The target was the EMBRYO DEFECTIVE 1674-like protein from Solanoideae.

Target sequence: MAEANSFTLSSSFLKQVYLYDWWLIKADIGDGSKRLGVGGFTAKERPDGRVFHSTTIAKRRDTTTLVTVDGITILLSGFINRCRTLQNGFSSEVLKLF

Starting nanobody, numbered sequentially along the chain: QVQLVESGGGSVQAGGSLRLSCAASGYTPTIYALGWFRQAPGKEREGVAALDLLDGKTYYADSVKGRFTVSLDNAKNTVYLQMNSLKPEDTALYYCAADSRGRGPGLSPSGYNYWGQGTQVTVSA

Predicted starting complex, target first:
């Protein structure tokens, strides 16, 4: 039996998420605004990893480190996935920022 | 490396309850899932319960559904296994396990790369 619960993702166990082959996402919210997020695989080898999509990015600490509004530190590995980022509606100019 | 330490095992009569604890110490890498496993003498290690830390979903073996509950105490950095309505067939060495590789939760031992030393649970008829 699976339990659905609302819990804090930020814990001593899950404080950081490493993302490989990562991309930008847009999260629509009920008021029509969009929030910047990031997606990626949680493991380097694709069949072993699972896709993770972040909540809204609150700040960028450096070129490879983001912090989400719910307190998760995202550690980006490798180059941005350009294809997936463009498919999500980002411009090629945004890719230059990463 | 993270070190997982189980506690709370012991002997109990059938129908009783126990609460197992698993605490992490040492260097703590990112953990994506936590699981409870057990191994009875002469049997293979089997998954009992698991918690996906990315979305909060829980997973249980059919043999323990409705009787066992896995939970997380963020304040104490401890994962628990509440075991109710215990049966003699629940007698086993119980292990806590963690997945730091992002493979996702499951009841298969191969999905976990950190293991505790185990705590014994003995249920008398």
């Amino acid at each position: 039996m699976a339990e659905a619960n609302s819990f804090t993702l930020s814990s001593s166990f899950l404080k950081q998420v490493y993302l490989y082959d990562w991309w930008l996402i847009k999260a629509d919210i009920g008021d029509g605004s969009k929030r910047l997020g990031v997606g990626g695989f949680t493991a380097k080898e694709r069949p072993d990893g699972r896709v993770f999509h972040s909540t809204t990015i609150a700040k960028r600490r450096d070129t490879t480190t983001l912090v989400t509004v719910d307190g998760i530190t995202i550690l980006l590995s490798g180059f941005i996935n350009r294809c997936r980022t463009l498919q999500n509606g980002f411009s090629s100019e945004v890719l230059k920022l990463f | 490396q993270v070190q997982l330490v189980e506690s709370g095992g012991g002997s109990v009569q059938a129908g009783g309850s126990l609460r197992l604890s698993c605490a992490a110490s040492g260097y703590t890498p990112t953990i994506y899932a936590l699981g409870w496993f057990r191994q009875a003498p002469g049997k293979e290690r089997e998954g009992v319960a698991a918690l996906d830390l990315l979305d909060g979903k829980t997973y249980y073996a059919d043999s323990v559904k409705g009787r066992f509950t896995v939970s997380l105490d963020n304040a104490k950095n401890t994962v628990y296994l509440q075991m109710n309505s215990l049966k003699p067939e629940d007698t086993a060495l119980y292990y806590c396990a963690a997945d730091s590789r992002g493979r996702g939760p499951g009841l298969s031992p191969s999905g976990y790369n950190y293991w505790g030393q185990g705590t014994q649970v003995t249920v008398s008829a």

The structures, like each verdict of stronger, weaker or unchanged binding, came from computation rather than measurement.

## Trial 1: Leu54

With serine in place of Leu54 in the binder's CDR2, the design ranked lower than the start, which remained the running best. The leucine had rested against target Leu14, Arg50 and Phe52, and the mutant could not be placed reliably. A small polar side chain probably left this largely hydrophobic patch uncovered.

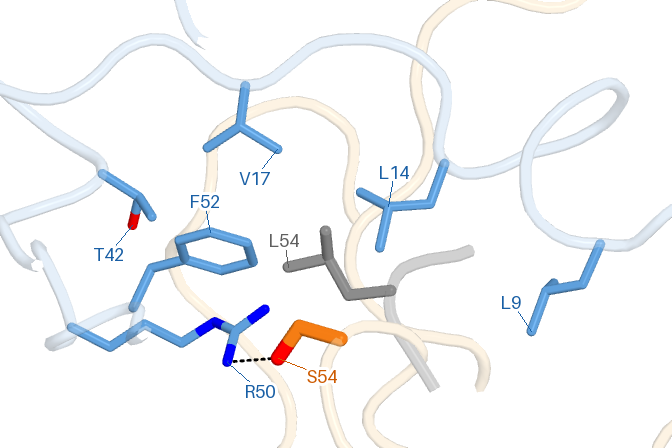
Serine in place of binder Leu54 near target Leu14, Arg50 and Phe52, with the old side chain gray, the new one orange and target residues blue. Dashes in these pictures mark polar contacts in a single prediction; only those that persist from model to model count as bonds in the text.

## Trial 2: Asp52

Glycine in place of Asp52, also in CDR2, ranked lower. The aspartate had formed a salt bridge with target Arg50, and no dependable pose emerged without it. Losing the charge pair was the likely cause, though glycine may also have loosened the loop.

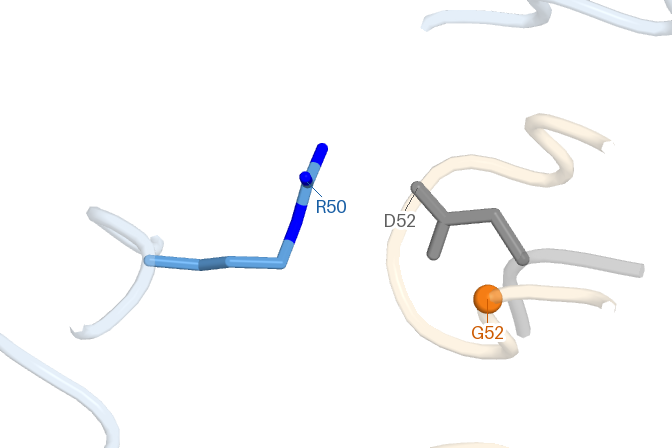
Glycine in place of binder Asp52, beside target Arg50.

## Trial 3: Asp52

Leucine in place of the binder's Asp52 ranked lower as well, and its position on the target was uncertain. Leucine is close to aspartate in size but cannot pair with target Arg50. Together with the glycine result, this suggested that the negative charge mattered more than filling the space.

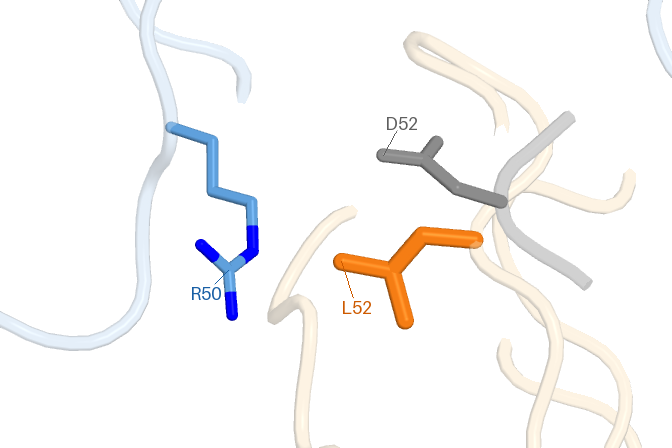
Leucine in place of binder Asp52, beside target Arg50.

## Trial 4: Gly102

Serine in place of Gly102 in CDR3 ranked higher and became the running best. The glycine backbone had hydrogen-bonded to target Thr42. Serine also bonded to Thr42 and added a backbone-to-backbone hydrogen bond with target Gly49. The pose shifted, and binder Asn77 lost its hydrogen bond and packing with target Ser12, a cost that the new CDR3 contacts apparently outweighed.

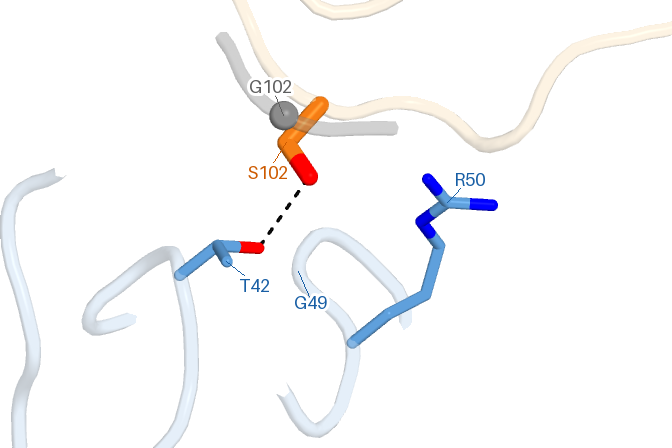
Serine in place of binder Gly102, with target Thr42, Gly49 and Arg50.

## Trial 5: Leu53

Methionine in place of Leu53 in CDR2 ranked about level with the running best and was not kept. Both side chains lay against target Phe13, suggesting that this ring accepted either of two similarly sized hydrophobic partners.

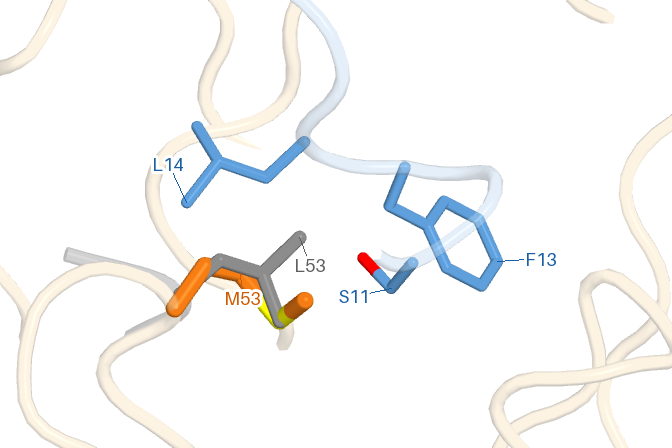
Methionine in place of binder Leu53, near target Ser11, Phe13 and Leu14.

## Trial 6: Tyr32

In CDR1, histidine in place of Tyr32 ranked lower. The tyrosine had packed against target Leu14 and Thr42, whereas the mutant yielded no trustworthy complex. Histidine's smaller, more polar ring may have been unable to reproduce tyrosine's reach and fit.

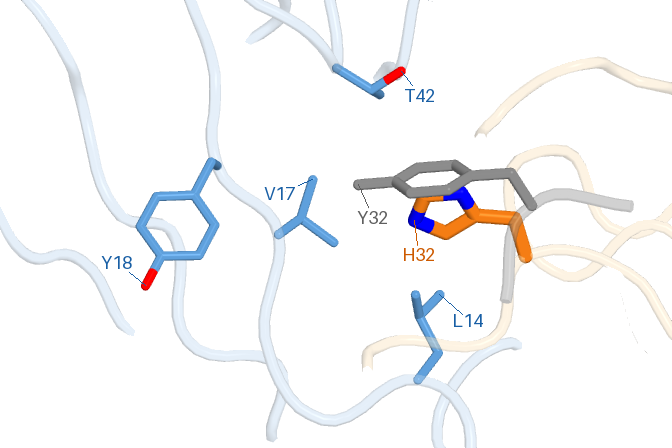
Histidine in place of binder Tyr32, with target Leu14, Val17, Tyr18 and Thr42.

## Trial 7: Leu53

The design with proline in place of binder Leu53 ranked lower. Leucine had leaned on target Phe13, and the proline variant had no well-defined placement. Unlike the tolerated methionine, proline is short and constrains the backbone, so it may have both missed the ring and distorted CDR2.

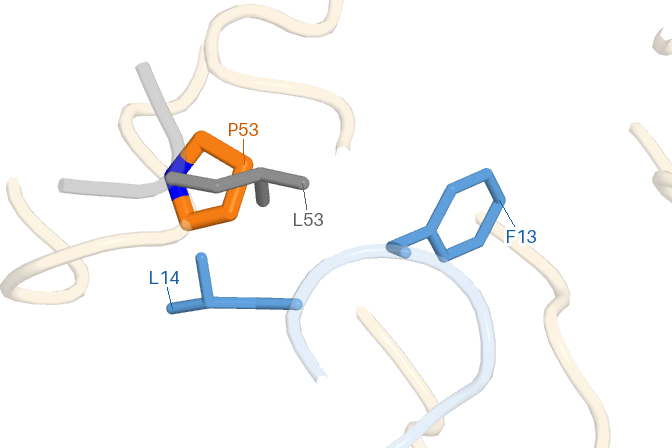
Proline in place of binder Leu53, near target Phe13 and Leu14.

## Trial 8: Thr30

Phenylalanine in place of Thr30 in CDR1 ranked lower. Threonine had sat against target Gln16 and hydrogen-bonded to its backbone. The mutant's pose was too uncertain to interpret, but a bulky side chain with no hydrogen-bonding group plausibly fitted poorly so near the target's backbone.

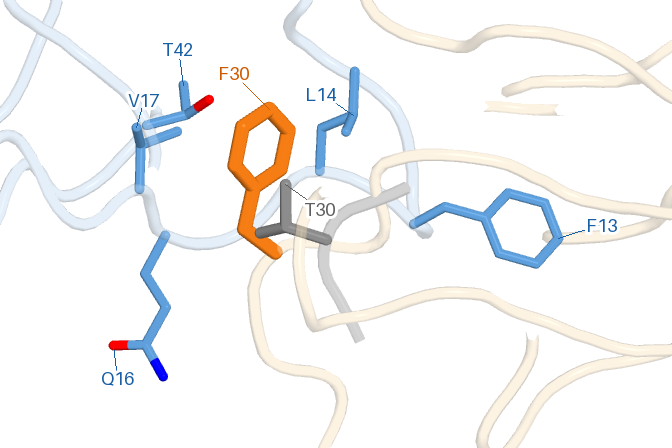
Phenylalanine in place of binder Thr30, near target Phe13, Gln16 and Val17.

## Trial 9: Ser102

With tryptophan in place of the binder's Ser102, the design ranked far lower. Serine had made hydrogen bonds with target Thr42 and Gly49, and the mutant found no convincing pose. The large indole probably lacked room where CDR3 approached this target loop.

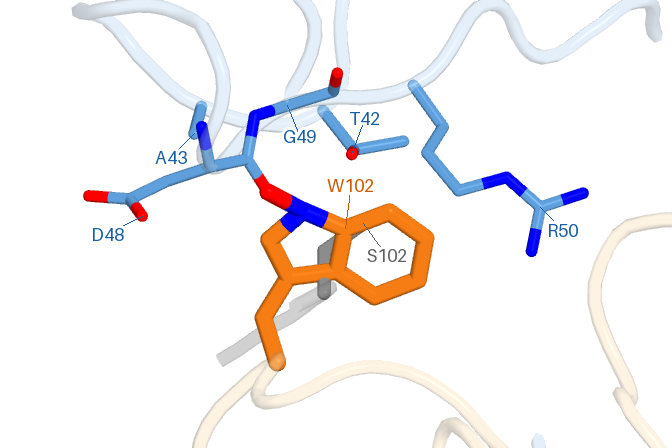
Tryptophan in place of binder Ser102, among target Thr42, Ala43, Asp48, Gly49 and Arg50.

## Trial 10: Tyr32

Phenylalanine in place of binder Tyr32 ranked lower. The mutation kept the ring that had contacted target Leu14 and Thr42 and removed only the hydroxyl, yet the complex could no longer be modelled reliably. Tyr32 had hydrogen-bonded to the backbone of target Tyr18 in the starting design, hinting at a role for that hydroxyl. The bond was not seen in the running best, however, so the explanation remained tentative.

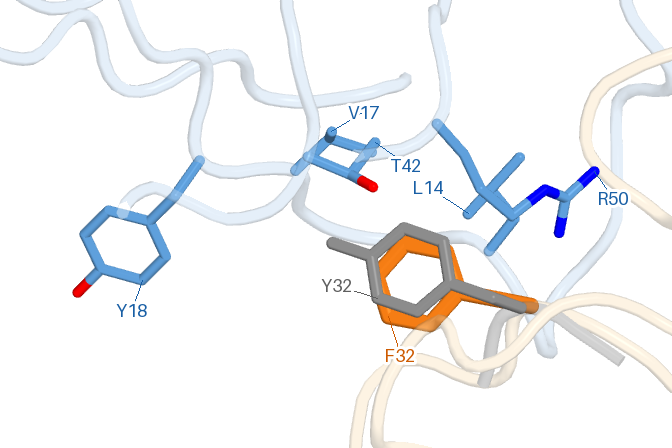
Phenylalanine in place of binder Tyr32, with target Leu14, Tyr18 and Thr42.

## Trial 11: Ser102

Arginine in place of binder Ser102 ranked lower. Where serine had hydrogen-bonded to target Thr42 and Gly49, arginine only grazed target Thr42, Ala43 and Asp48. The pose moved, bringing binder Asn77 against target Ser12 but taking binder Tyr32 off target Thr42. As with tryptophan, a large side chain seemed to prevent a close approach.

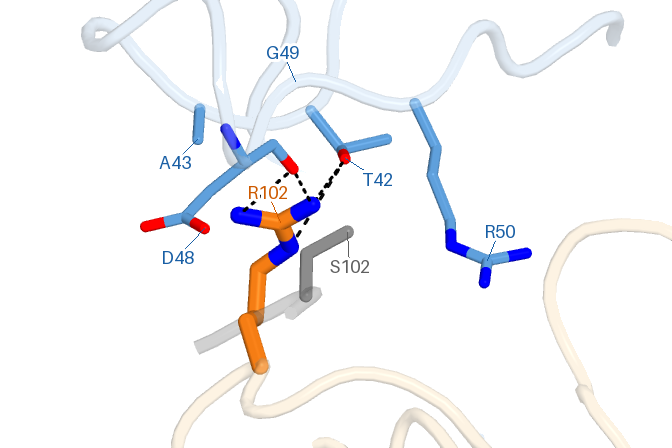
Arginine in place of binder Ser102, near target Thr42, Ala43, Asp48 and Gly49.

## Trial 12: Asp55

Tyrosine in place of Asp55 in CDR2 ranked higher and joined Ser102 in the running best. The aspartate had made no lasting contact, while tyrosine lay against target Arg50 and hydrogen-bonded to the backbone of target Val51. An aromatic ring suits arginine's flat, charged group, and a hydroxyl can reach an exposed strand edge, which probably explained the gain. The pose also shifted, adding hydrogen bonds from binder Asn77 to target Ser12 and from binder Ser102 to target Arg50.

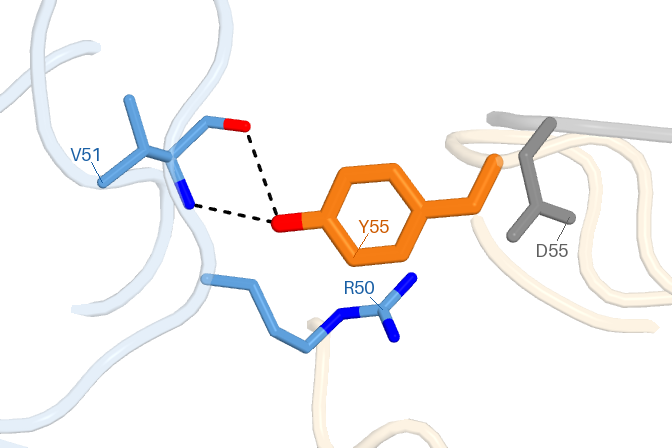
Tyrosine in place of binder Asp55 beside target Arg50 and Val51, with the old binder overlaid on the new pose.

## Trial 13: Tyr32 and Gly104

Asparagine in place of Tyr32 in CDR1, combined with serine in place of Gly104 in CDR3, ranked far lower. Tyr32 had contacted target Leu14 and Thr42 and bonded to the backbone of target Tyr18, while Gly104 had only brushed target Arg50. No reliable pose remained. Earlier trials made the lost tyrosine the likelier cause, but the two effects were not separated.

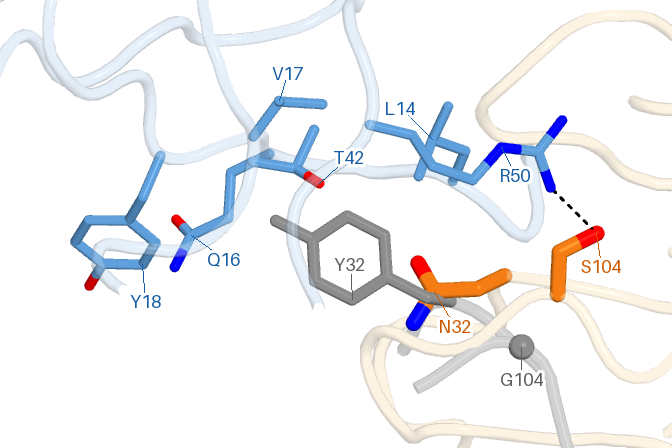
Asparagine in place of binder Tyr32 and serine in place of binder Gly104, with target Leu14, Tyr18, Thr42 and Arg50.

## Trial 14: Thr30 and Gly56

Pairing histidine in place of Thr30 in CDR1 with tryptophan in place of Gly56 in CDR2 left the ranking essentially unchanged, and neither was kept. Histidine traded threonine's contacts with target Gln16 for packing against target Tyr18 and a main-chain hydrogen bond with target Phe13. Binder Tyr27 gained a hydrogen bond to target Gln16, and the backbone of binder Pro29 bonded to those of target Lys15 and Gln16. Position 56 stayed peripheral, skimming target Asn5 and Phe7 before and Ser11 afterward. The contacts did not explain why the added bonds brought no gain.

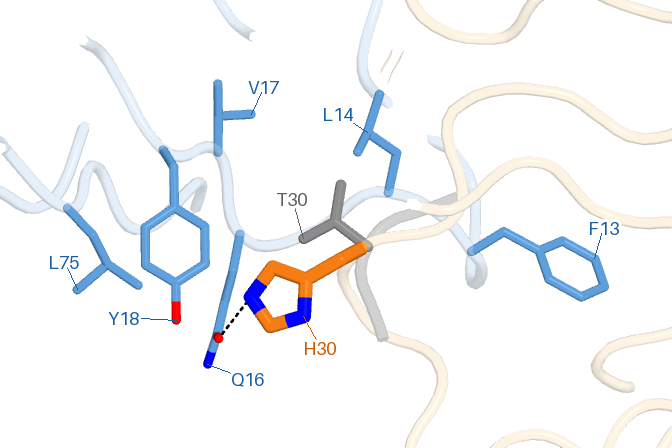
Histidine in place of binder Thr30, near target Phe13, Gln16 and Tyr18.

## Trial 15: Leu53 and Tyr55

Two CDR2 mutations, valine in place of Leu53 and histidine in place of Tyr55, together ranked lower. Valine kept contact with target Leu14 but lost Phe13. Histidine kept the bond to the backbone of target Val51 but no longer covered Arg50.

Binder Ser102 lost its packing with target Thr42 and its bond to Arg50, while regaining the backbone bond with Gly49. Binder Leu54 and Arg103 settled against target Leu14 and Asp48, respectively. The shorter side chains may have given up too much at Phe13 and Arg50, though neither was tested alone.

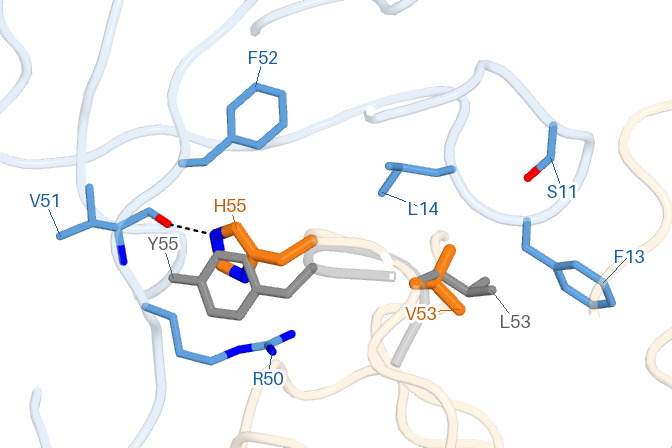
Valine in place of binder Leu53 and histidine in place of binder Tyr55, with target Phe13, Leu14, Arg50 and Val51.

## Trial 16: Pro29 and Thr30

With asparagine in place of both Pro29 and Thr30 in CDR1, the design ranked higher and became the running best. Proline had made only glancing contact with target Phe13, whereas Asn29 formed backbone-to-backbone hydrogen bonds with target Lys15 and Gln16. Asn30 exchanged threonine's Gln16 contacts for a similar bond with target Phe13. Binder Leu53, Leu54 and Tyr55 also gained packing against target Ser11, Leu14 and Phe7, respectively.

The asparagines may have helped CDR1 lie along the target's backbone. Similar bonds had appeared in trial 14 without benefit, so they were probably not the whole explanation, and neither mutation could be credited alone.

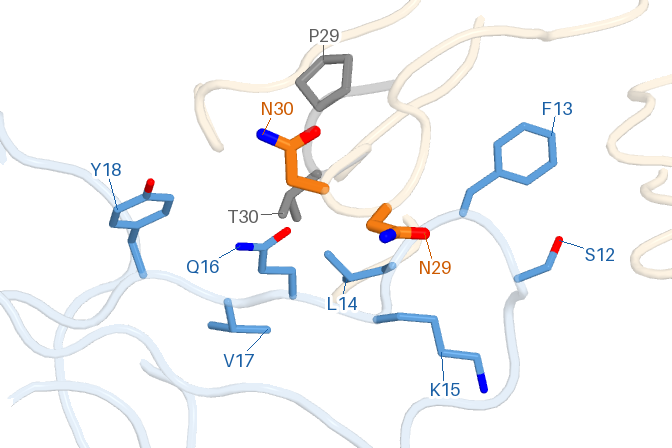
Asparagine in place of binder Pro29 and Thr30, alongside target Ser12 through Tyr18.

## Trial 17: Tyr27 and Tyr32

Histidine in place of Tyr27 and tryptophan in place of Tyr32, both in CDR1, together ranked far lower. Tyr27 had hydrogen-bonded to target Gln16, and Tyr32 had engaged target Leu14, Thr42 and the Tyr18 backbone. The double mutant had no credible placement. Tryptophan's different shape and missing hydroxyl could have been responsible, but the change at position 27 may have contributed.

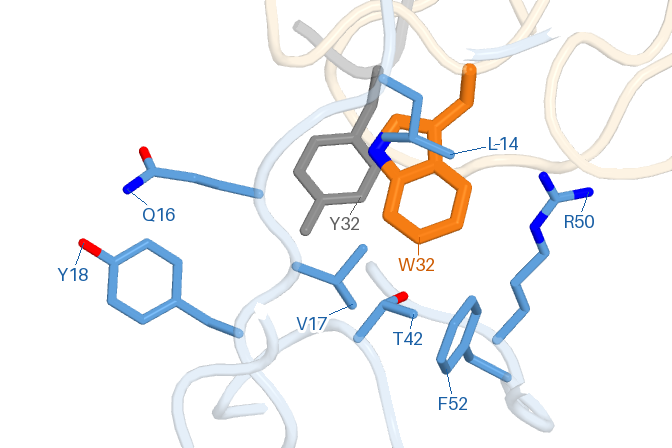
Tryptophan in place of binder Tyr32, with target Leu14, Tyr18, Thr42 and Phe52.

## Trial 18: Arg101

Asparagine in place of Arg101 in CDR3 ranked about the same, and the running best kept its arginine. Both residues made only marginal contact with target Thr42 and Ala43, suggesting that this side chain contributed little to the interface.

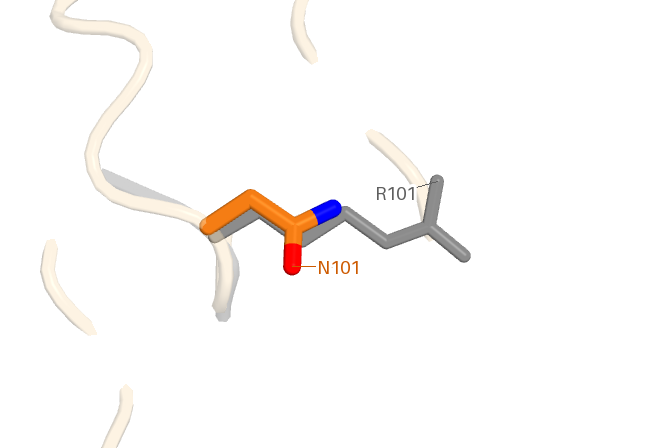
Asparagine in place of binder Arg101, with no target residue near enough to be drawn.

## The final design

The best design overall came from trial 16. It carried asparagine in place of Pro29 and Thr30, tyrosine in place of Asp55 and serine in place of Gly102. It ranked far higher than the start, and its interface was predicted with moderate confidence.

Final sequence: QVQLVESGGGSVQAGGSLRLSCAASGYTNNIYALGWFRQAPGKEREGVAALDLLYGKTYYADSVKGRFTVSLDNAKNTVYLQMNSLKPEDTALYYCAADSRSRGPGLSPSGYNYWGQGTQVTVSA

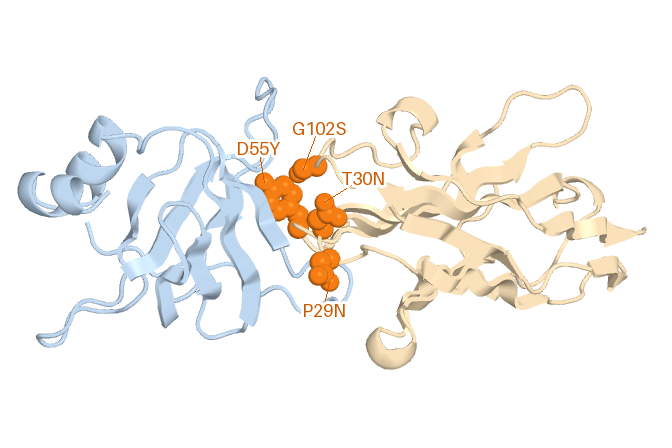
The final complex, with the target pale blue, the binder pale orange and the side chains that differ from the start as orange spheres.

## What the target wants from a binder

The predictions favored hydrophobic cover for target Phe13 and Leu14. Binder Ile31, Leu34 and Leu53 surrounded Phe13 together with framework Ala24 and Leu72, while binder Tyr32 and Leu54 covered Leu14. Binder residues 29 to 31 paired with the target's backbone, and asparagines at 29 and 30 were favored as a pair. Framework Asn74 and Asn77 bonded to target Ser12, and binder Arg103 formed a salt bridge with target Glu45, although these positions were never varied.

Around target Arg50, the predictions favored a binder with aspartate at 52 for the salt bridge, leucine at 54 for packing, tyrosine at 55 to cover the arginine and reach target Val51, and a small hydrogen-bonding serine at 102. Methionine at 53 and asparagine at 101 were tolerated without gain.

On the binder, the predictions argued against replacing Tyr32, even with phenylalanine, and against removing the charge at 52. They also disfavored phenylalanine at 30, proline at 53, serine at 54 and large side chains at 102.